The target was a heavy-metal-associated domain-containing protein from the bacterium Ferrimicrobium acidiphilum; the chain used may be only one domain of it. Such domains typically bind metal ions through a pair of cysteines.

Target sequence: MIIIGKKTQSPRRLLSVAAHNGCGKRGQRIENREGWSLEVRSVELSAMDISCNHCKNTIENGITGIAGVSSVEVDIEAKRVTVVFDESQAKTDAVLAEMEELGYPAEVIAG

The site lay mostly on helices. It combined an acidic stretch (Glu98, Glu100, Glu101, with Asp93 nearby), small residues (Ala94, Ala97, Gly62, Gly65), and a neighboring area with His54, Asn61 and Leu102. Loop residues such as Asp49, Ile66 and Gly103 completed it.

The binder was an antibody Fv, with heavy chain HC and light chain LC, numbered sequentially along each chain. Its contacts came from the CDRs, the variable loops. Nothing described here was made or tested: structures and binding effects alike were computed.

Starting design, HC then LC: VH: QVQLQQSGPELVRPGASVKMSCKASGYNFTYYRMHWVKQRPGQALEWIGMIYPGYDQITLNQKFRGKATLNVDKSSNTAYMQLSSLTSEDSAVYYCARMLQRKSYWGQGTTLTVSS VL: DIQMTQSPASLSASVGETVTITCRASENIDNELTWYQQKQGKSPQLLVYNVDKLGEGVPSRFSGSGSGTQFSLKINSLQPEDFGGYFCQHHDLNSATFGGGTKLEVK

Backbone model:
Amino acid sequence: MIIIGKKTQSPRRLLSVAAHNGCGKRGQRIENREGWSLEVRSVELSAMDISCNHCKNTIENGITGIAGVSSVEVDIEAKRVTVVFDESQAKTDAVLAEMEELGYPAEVIAG
Amino acid sequence: QVQLQQSGPELVRPGASVKMSCKASGYNFTYYRMHWVKQRPGQALEWIGMIYPGYDQITLNQKFRGKATLNVDKSSNTAYMQLSSLTSEDSAVYYCARMLQRKSYWGQGTTLTVSS
Amino acid sequence: DIQMTQSPASLSASVGETVTITCRASENIDNELTWYQQKQGKSPQLLVYNVDKLGEGVPSRFSGSGSGTQFSLKINSLQPEDFGGYFCQHHDLNSATFGGGTKLEVK
């Protein structure tokens, strides 16, 4: 289980600068006074049961409904889903649970 | 393993209210929707509504607006449904359920009897 | 509001027979059709999802078919444990609608 890292005392590079460079990390790291991360995160998922435009529409409509999600892109041929979300409102595990509820079990692509 | 444990049977009089519970275990309660379903003896299932605990999102079947109220207690992983202004038409078994696309998990049901 | 019309309401059959139960949706629901079995006094059990895909542990004598608005559940070579209630369901993430059910009884 990942634990939110220590707060940084640096100036806030909040959502106003989405290009905060979290090098080598999924998404950018921004910490605030309360210890919450305001990072925008991009995750890539593999979901092998994706096969058609109906699958794509179902996933995009369902995942967009998660609070904090700003974009969803489904690549039917690659069987991949890219989700961009605000880590203060959503978690990767919540996105995975929604994929399961939609009927497209998924896993995070390492890499 | 996923389990949904519902509260015990209720015998109540017309006009009263009742609150029943569904305690979830074996999964992350806040990430999955919880549905409530009514079944009168020998009759079809009726969908009452859904609550999504992680986002405090509720959708009710129009037929049950004003009748059913859905809540959760995230700290105890428990969903609640209150039924108000009870009549004999409310006598039924009530289920809580997780309805995933490929799987479903149902509680054992709570029997409500509304009797004069 | 999507309506699900299921038929027949009741059906008598013998062990070893093949039966078919049908479900019609009031509008196109693509492949969002689920079949459940319910034994008397028990919670429903998922049999088939997405029209024709068997749930975990469901015997292959069950099969689903259809698309759009017309759907069927077929039970080949009925076993004693197959007698009970059956119903179709359409649901999306936020709502559900059930068919009226079919009571399958031993002849």

In this first template, HC Tyr31 lay against target Asp93, Ala94 and Ala97, while HC Arg33 formed salt bridges with target Glu98 and Glu101. Each candidate below was compared with the template of the moment, meaning the best design so far.

### Candidate 1: HC Tyr55→Asn

Status of HC Tyr55→Asn: predicted affinity improved over the template, and the mutation was carried forward. In CDR-H2, Tyr55 had made only slight contact with target Ile66, Ala67 and Ala94. Asn55 hydrogen-bonded to the backbone of target Gly65. The pose shifted, and HC Tyr52 and HC Gln101 lost hydrogen bonds to target Glu98 and Glu101, while the backbone of HC Arg33 gained one to Glu101. A compact polar side chain probably suited the glycine surface better than a bulky ring.

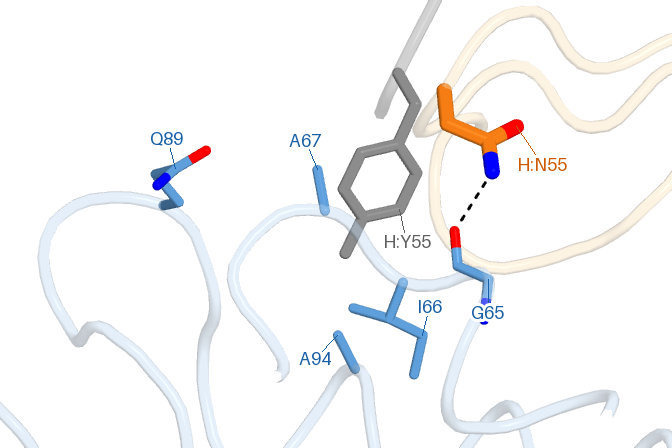
HC Tyr55→Asn, old side chain gray and new one orange, with target Gly65, Ile66, Ala67, Gln89 and Ala94 in blue. In every panel, a dashed line is a polar contact in that particular model; the text follows the consensus of the predictions, so the two can differ.

### Candidate 2: HC Tyr32→Arg

The sequence containing HC Tyr32→Arg was predicted to bind the target more tightly, and it became the template. Tyr32, in CDR-H1, had touched target Ala97 and Glu101 and hydrogen-bonded to Glu100. Arg32 kept the contacts with Ala97 and Glu101, added a hydrogen bond to the backbone of Ala97, and formed salt bridges with both glutamates. Positive charge facing two negative residues is the likely reason, though the pose also shifted.

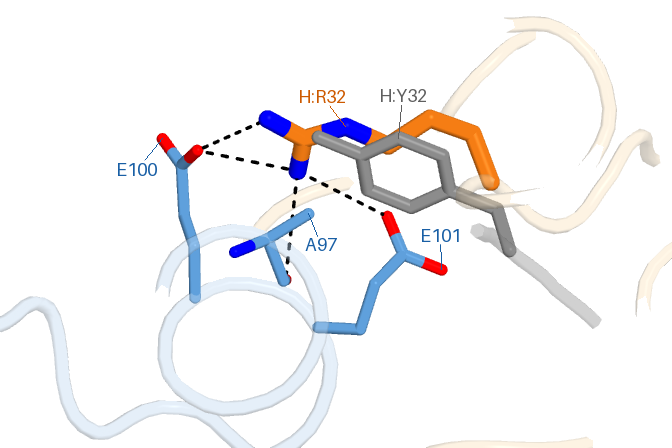
HC Tyr32→Arg beside target Ala97, Glu100 and Glu101.

### Candidate 3: HC Tyr31→Glu with HC Arg33→Asp

Bottom line on HC Tyr31→Glu plus HC Arg33→Asp: much poorer predicted binding, so the template stayed. The template's Tyr31 rested on target Asp93, Ala94 and Ala97, and its Arg33 paired with Glu98 and Glu101. Neither replacement could be placed reliably in the model. Two new negative charges facing an acidic surface would be expected to repel it, but the pair did not show how much each mutation contributed.

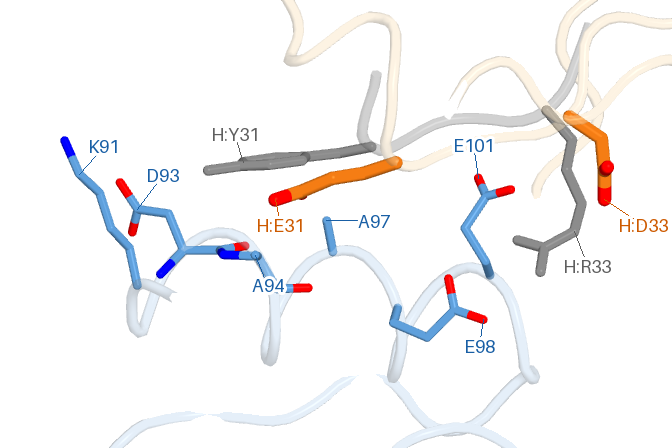
HC Tyr31→Glu and HC Arg33→Asp laid onto the template's pose, with target Lys91, Asp93, Ala94, Ala97, Glu98 and Glu101.

### Candidate 4: HC Arg32→Ser

The binder bearing HC Arg32→Ser was predicted to stick to the target worse than the template, which was kept. Arg32 had bridged target Glu100 and Glu101 and held the backbone of Ala97. Ser32 retained just one hydrogen bond, to Glu101. Serine is short and uncharged, so it probably could not replace the lost charge pairing.

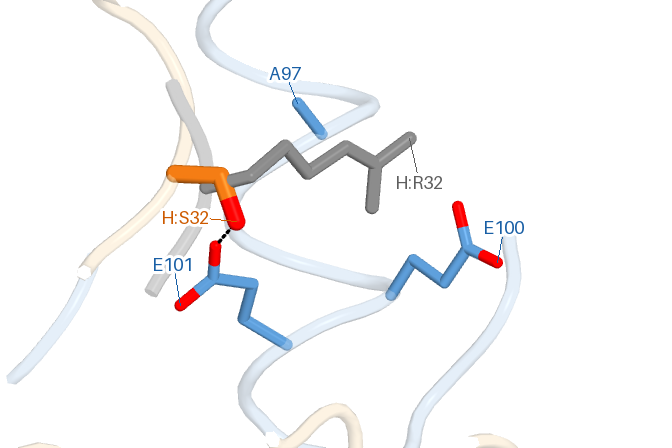
HC Arg32→Ser beside target Ala97, Glu100 and Glu101.

### Candidate 5: HC Arg33→Val

According to the structural model, HC Arg33→Val greatly decreased binding to the target, and the template was unchanged. Arg33 had made salt bridges with target Glu98 and Glu101, plus a backbone hydrogen bond to Glu101. Val33 had no dependable placement. An uncharged, greasy side chain offers nothing to pair with two glutamates, which probably explains the size of the loss.

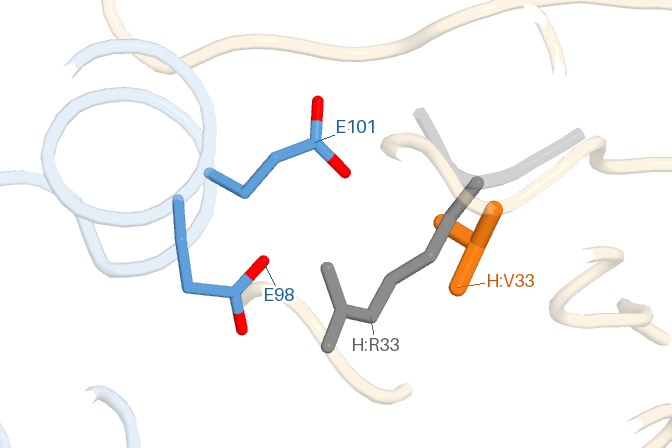
HC Arg33→Val laid onto the template's pose, with target Glu98 and Glu101.

### Candidate 6: LC Leu93→His

Status of LC Leu93→His: predicted affinity was about the same as the template's, and the mutation was not adopted. Leu93, in CDR-L3, had lain against target Glu101 and Leu102. His93 kept Leu102 but lost Glu101, and the pose shifted. The ring probably still offered enough surface to cover Leu102.

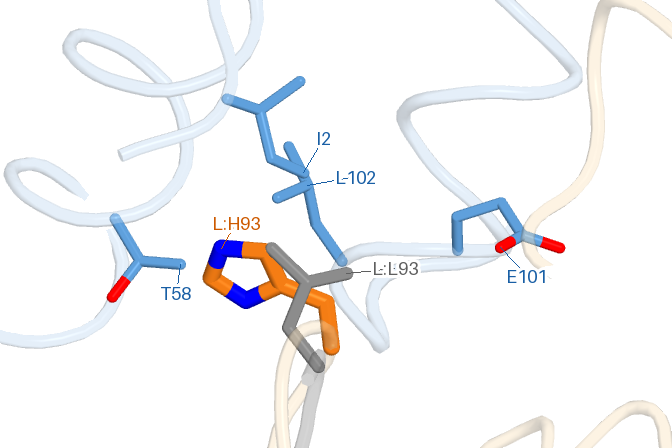
LC Leu93→His, with target Ile2, Thr58, Glu101 and Leu102.

### Candidate 7: HC Tyr31→Ser

The sequence containing HC Tyr31→Ser was predicted to bind the target far more loosely, so the template held. Tyr31 had covered target Asp93, Ala94 and Ala97; Ser31 found no trustworthy position. Serine is probably too small to fill the space left by the ring.

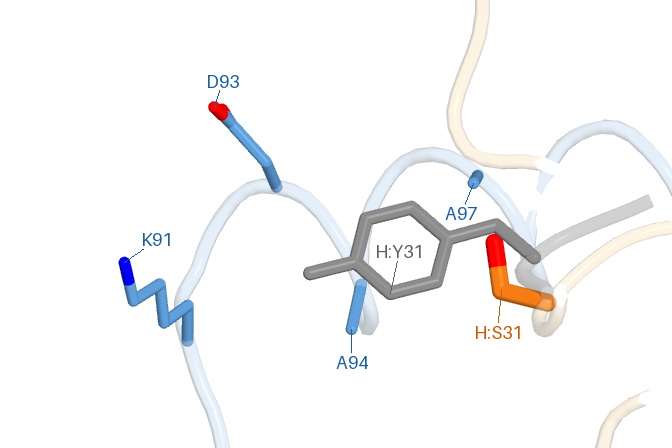
HC Tyr31→Ser laid onto the template's pose, with target Lys91, Asp93, Ala94 and Ala97.

### Candidate 8: HC Tyr31→Asn

Bottom line on HC Tyr31→Asn: much poorer predicted binding, with the template retained. The same contacts with target Asp93, Ala94 and Ala97 were at stake, and the model could not position Asn31 with confidence. Asparagine is polar but lacks an aromatic face, a likely handicap against the two alanines.

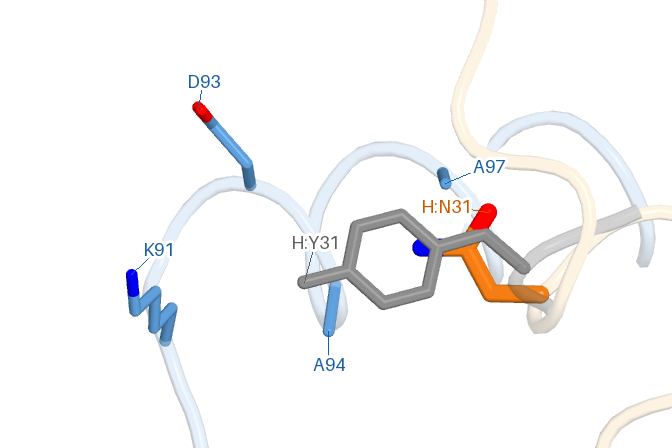
HC Tyr31→Asn laid onto the template's pose, with target Lys91, Asp93, Ala94 and Ala97.

### Candidate 9: LC Leu93→Asp

The binder bearing LC Leu93→Asp was predicted to stick to the target far worse than the template, which stayed in place. Leu93 had lain against target Glu101 and Leu102, whereas Asp93 of the light chain had no reliable placement. A negative side chain probably fits badly beside an acidic residue and a greasy one; neutral-to-weakly-basic histidine had been tolerated here.

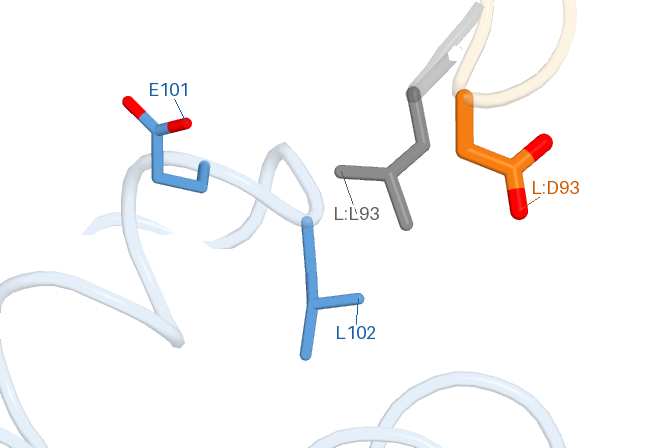
LC Leu93→Asp laid onto the template's pose, with target Glu101 and Leu102.

### Candidate 10: HC Arg33→Trp with HC Lys103→His

According to the structural model, HC Arg33→Trp together with HC Lys103→His greatly decreased binding to the target, and the template remained. Arg33 had paired with target Glu98 and Glu101, and Lys103, in CDR-H3, with Glu100. Neither new side chain was placed convincingly. Losing firm positive charge at two points probably hurt, but the mutations were not separated.

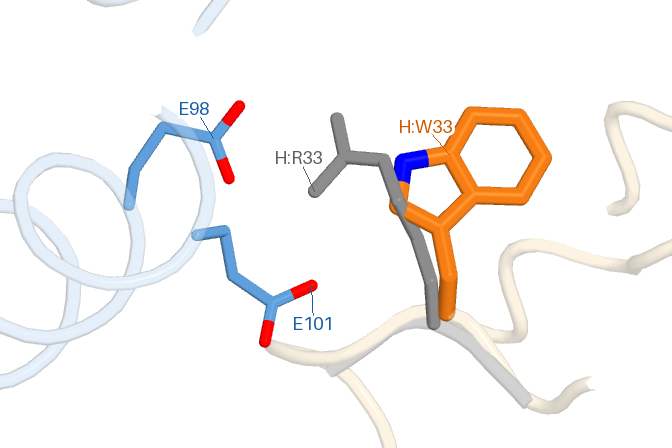
HC Arg33→Trp laid onto the template's pose, with target Glu98 and Glu101.

### Candidate 11: HC Tyr31→Phe

Status of HC Tyr31→Phe: predicted affinity fell far below the template's, and the mutation was dropped. Phe31 touched the same target residues as Tyr31 had: Asp93, Ala94 and Ala97. The contacts therefore do not explain the loss. The only chemical difference is the missing hydroxyl, which may have mattered in a way they do not show.

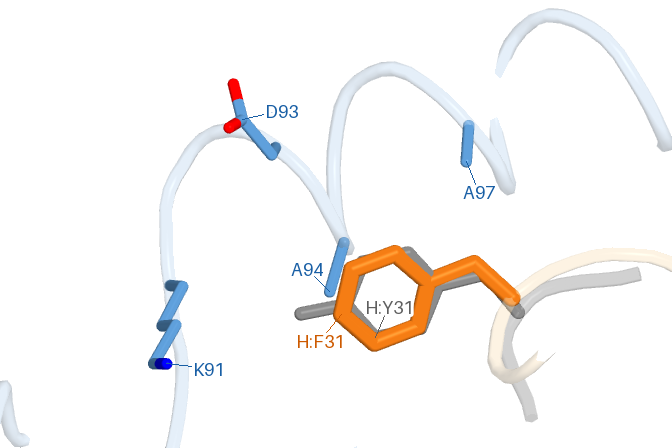
HC Tyr31→Phe, with target Lys91, Asp93, Ala94 and Ala97.

### Candidate 12: HC Leu100→Ser

The sequence containing HC Leu100→Ser was predicted to bind the target more loosely, so the template stood. Leu100, in CDR-H3, had lain against target Glu100 and Glu101. Ser100 made only a faint contact with Glu100, probably because it is so much smaller.

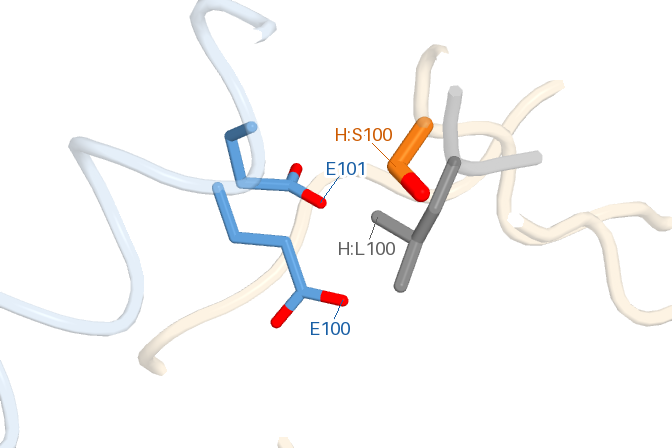
HC Leu100→Ser beside target Glu100 and Glu101.

### Candidate 13: HC Tyr52→Arg with HC Gln57→Lys

Bottom line on HC Tyr52→Arg plus HC Gln57→Lys: poorer predicted binding, and no change of template. In CDR-H2, Tyr52 had only brushed target Glu98, while Arg52 formed a salt bridge with it. Position 57 had no steady target contact before or after. HC Asn55 gained a hydrogen bond to the backbone of Gly65, but HC Leu100 lost its contact with Glu100 and LC Leu93 its contact with Glu101. Those losses may have outweighed the new charge pair.

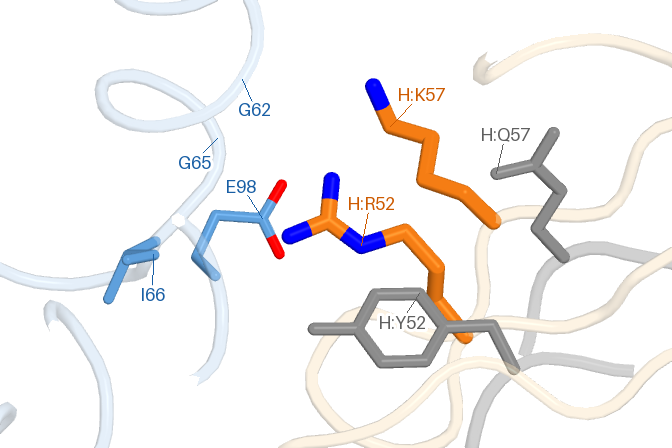
HC Tyr52→Arg and HC Gln57→Lys, with target Gly62, Gly65, Ile66 and Glu98.

### Candidate 14: HC Tyr31→Asp

The binder bearing HC Tyr31→Asp was predicted to stick to the target far worse than the template, which was kept. The contacts of Tyr31 with target Asp93, Ala94 and Ala97 had no confident replacement. Besides being smaller, aspartate carries the same charge as target Asp93, so repulsion probably added to the loss.

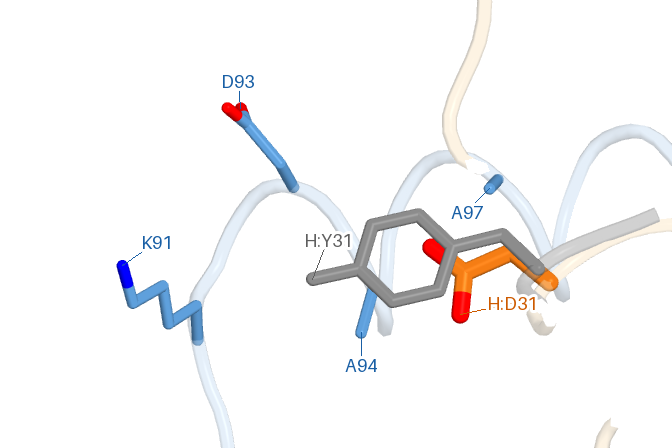
HC Tyr31→Asp laid onto the template's pose, with target Lys91, Asp93, Ala94 and Ala97.

### Candidate 15: HC Tyr52→Arg

According to the structural model, HC Tyr52→Arg alone left binding to the target about the same, and the template was not replaced. Arg52 formed a salt bridge with target Glu98, hydrogen-bonded to the backbone of Gly62 and lay against Gly65, where Tyr52 had made only slight contact with Glu98. The contacts do not explain why so many additions brought no gain; the shifted pose may have offset them. Compared with candidate 13, this result casts suspicion on HC Gln57→Lys, which was never tried alone.

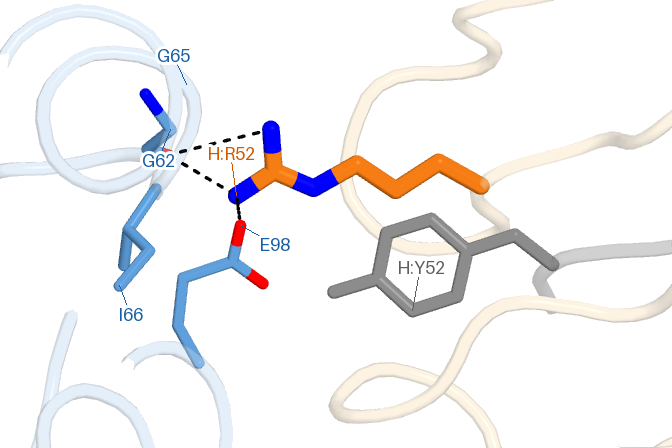
HC Tyr52→Arg, with target Gly62, Gly65, Ile66 and Glu98.

### Candidate 16: HC Leu100→Asp with LC Asp30→Tyr

Status of HC Leu100→Asp plus LC Asp30→Tyr: predicted affinity improved greatly over the template, and the pair was carried forward. HC Asp100 still touched target Glu101, despite the like charges. In CDR-L1, LC Asp30 had made no steady contact, whereas Tyr30 lay against target His54. HC Asn55 regained its bond to the backbone of Gly65, and HC Gln101 paired backbone to backbone with Glu101 and touched Leu102. In exchange, HC Arg32 lost its salt bridge with Glu101, and LC Leu93 its contact with that residue. The new aromatic contact with His54 is a plausible source of the gain, but the two mutations were never separated.

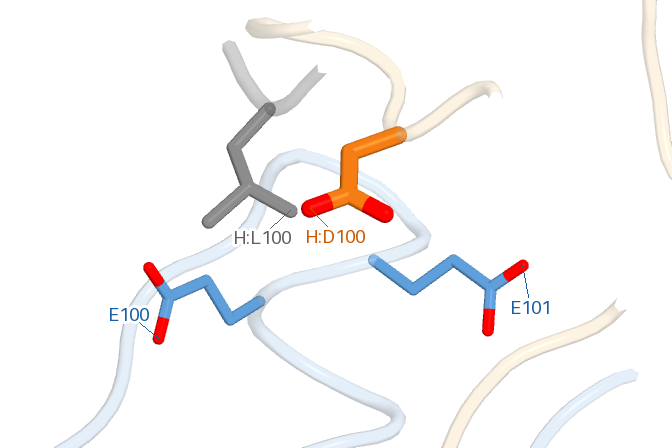
HC Leu100→Asp beside target Glu100 and Glu101.

### Candidate 17: HC Tyr31→Leu

The sequence containing HC Tyr31→Leu was predicted to bind the target more loosely than the new template, which stayed. Leu31 still covered target Ala94 and Ala97 but gave up Asp93. A greasy side chain suits the alanines, yet it probably offers less to the polar aspartate than tyrosine does.

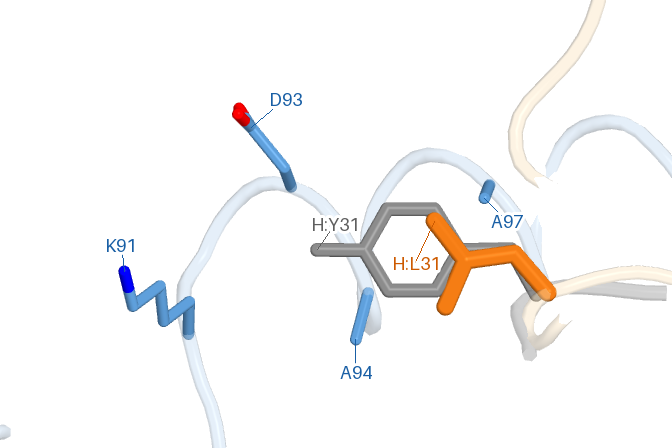
HC Tyr31→Leu, with target Lys91, Asp93, Ala94 and Ala97.

### Candidate 18: HC Tyr31→Ala with HC Tyr52→Phe

Bottom line on HC Tyr31→Ala plus HC Tyr52→Phe: much poorer predicted binding, with the template unchanged. Ala31 made only faint contact with target Ala97 and Glu101, in place of the broad cover Tyr31 had given. Phe52 grazed Glu98, where Tyr52 had also lightly touched Gly65 and Ile66. The loss of bulk at position 31 is the likelier cause, although the pair left this open.

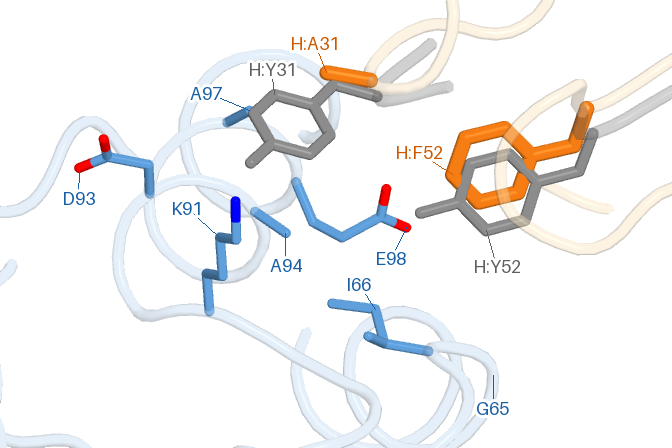
HC Tyr31→Ala and HC Tyr52→Phe, with target Gly65, Ile66, Lys91, Asp93, Ala94, Ala97 and Glu98.

### The best design and what this target wants

The overall best was candidate 16, which carried HC Tyr55→Asn, HC Tyr32→Arg, HC Leu100→Asp and LC Asp30→Tyr. It was predicted to bind far more tightly than the starting design.

Final sequence, HC then LC: VH: QVQLQQSGPELVRPGASVKMSCKASGYNFTYRRMHWVKQRPGQALEWIGMIYPGNDQITLNQKFRGKATLNVDKSSNTAYMQLSSLTSEDSAVYYCARMDQRKSYWGQGTTLTVSS VL: DIQMTQSPASLSASVGETVTITCRASENIYNELTWYQQKQGKSPQLLVYNVDKLGEGVPSRFSGSGSGTQFSLKINSLQPEDFGGYFCQHHDLNSATFGGGTKLEVK

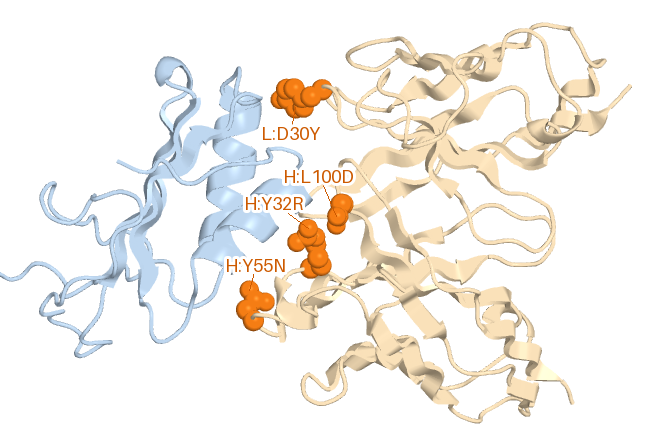
The whole final complex, target pale blue and binder pale orange, with the side chains that differ from the start as orange spheres.

The predictions favored tyrosine at HC 31, against target Asp93, Ala94 and Ala97. Every replacement there lost, including phenylalanine with the same contacts, so both the ring and its hydroxyl seemed to count. Small or acidic side chains are best avoided.

They favored arginine at HC 32 and HC 33, facing the acidic stretch of Glu98, Glu100 and Glu101. Serine at 32 and valine at 33 both cost affinity; aspartate and tryptophan at 33 failed too, though only alongside other mutations.

At HC 55, asparagine, reaching the backbone of Gly65, was preferred to tyrosine. HC 52 was more forgiving, since arginine matched tyrosine there. LC 93 accepted leucine or histidine over Leu102, but not aspartate.

HC 100 needs more caution. Serine was worse than leucine, and aspartate appeared only in the winning pair with LC Tyr30, so neither aspartate at HC 100 nor tyrosine at LC 30 has earned separate credit. In general, the predictions warned against adding negative charge near the glutamates, with HC Asp100 as an unresolved exception.

The final model also showed HC Arg102 pairing with target Asp49, and LC Glu32 hydrogen-bonding to His54. Neither position was varied, so keeping them is a cautious choice rather than a tested lesson.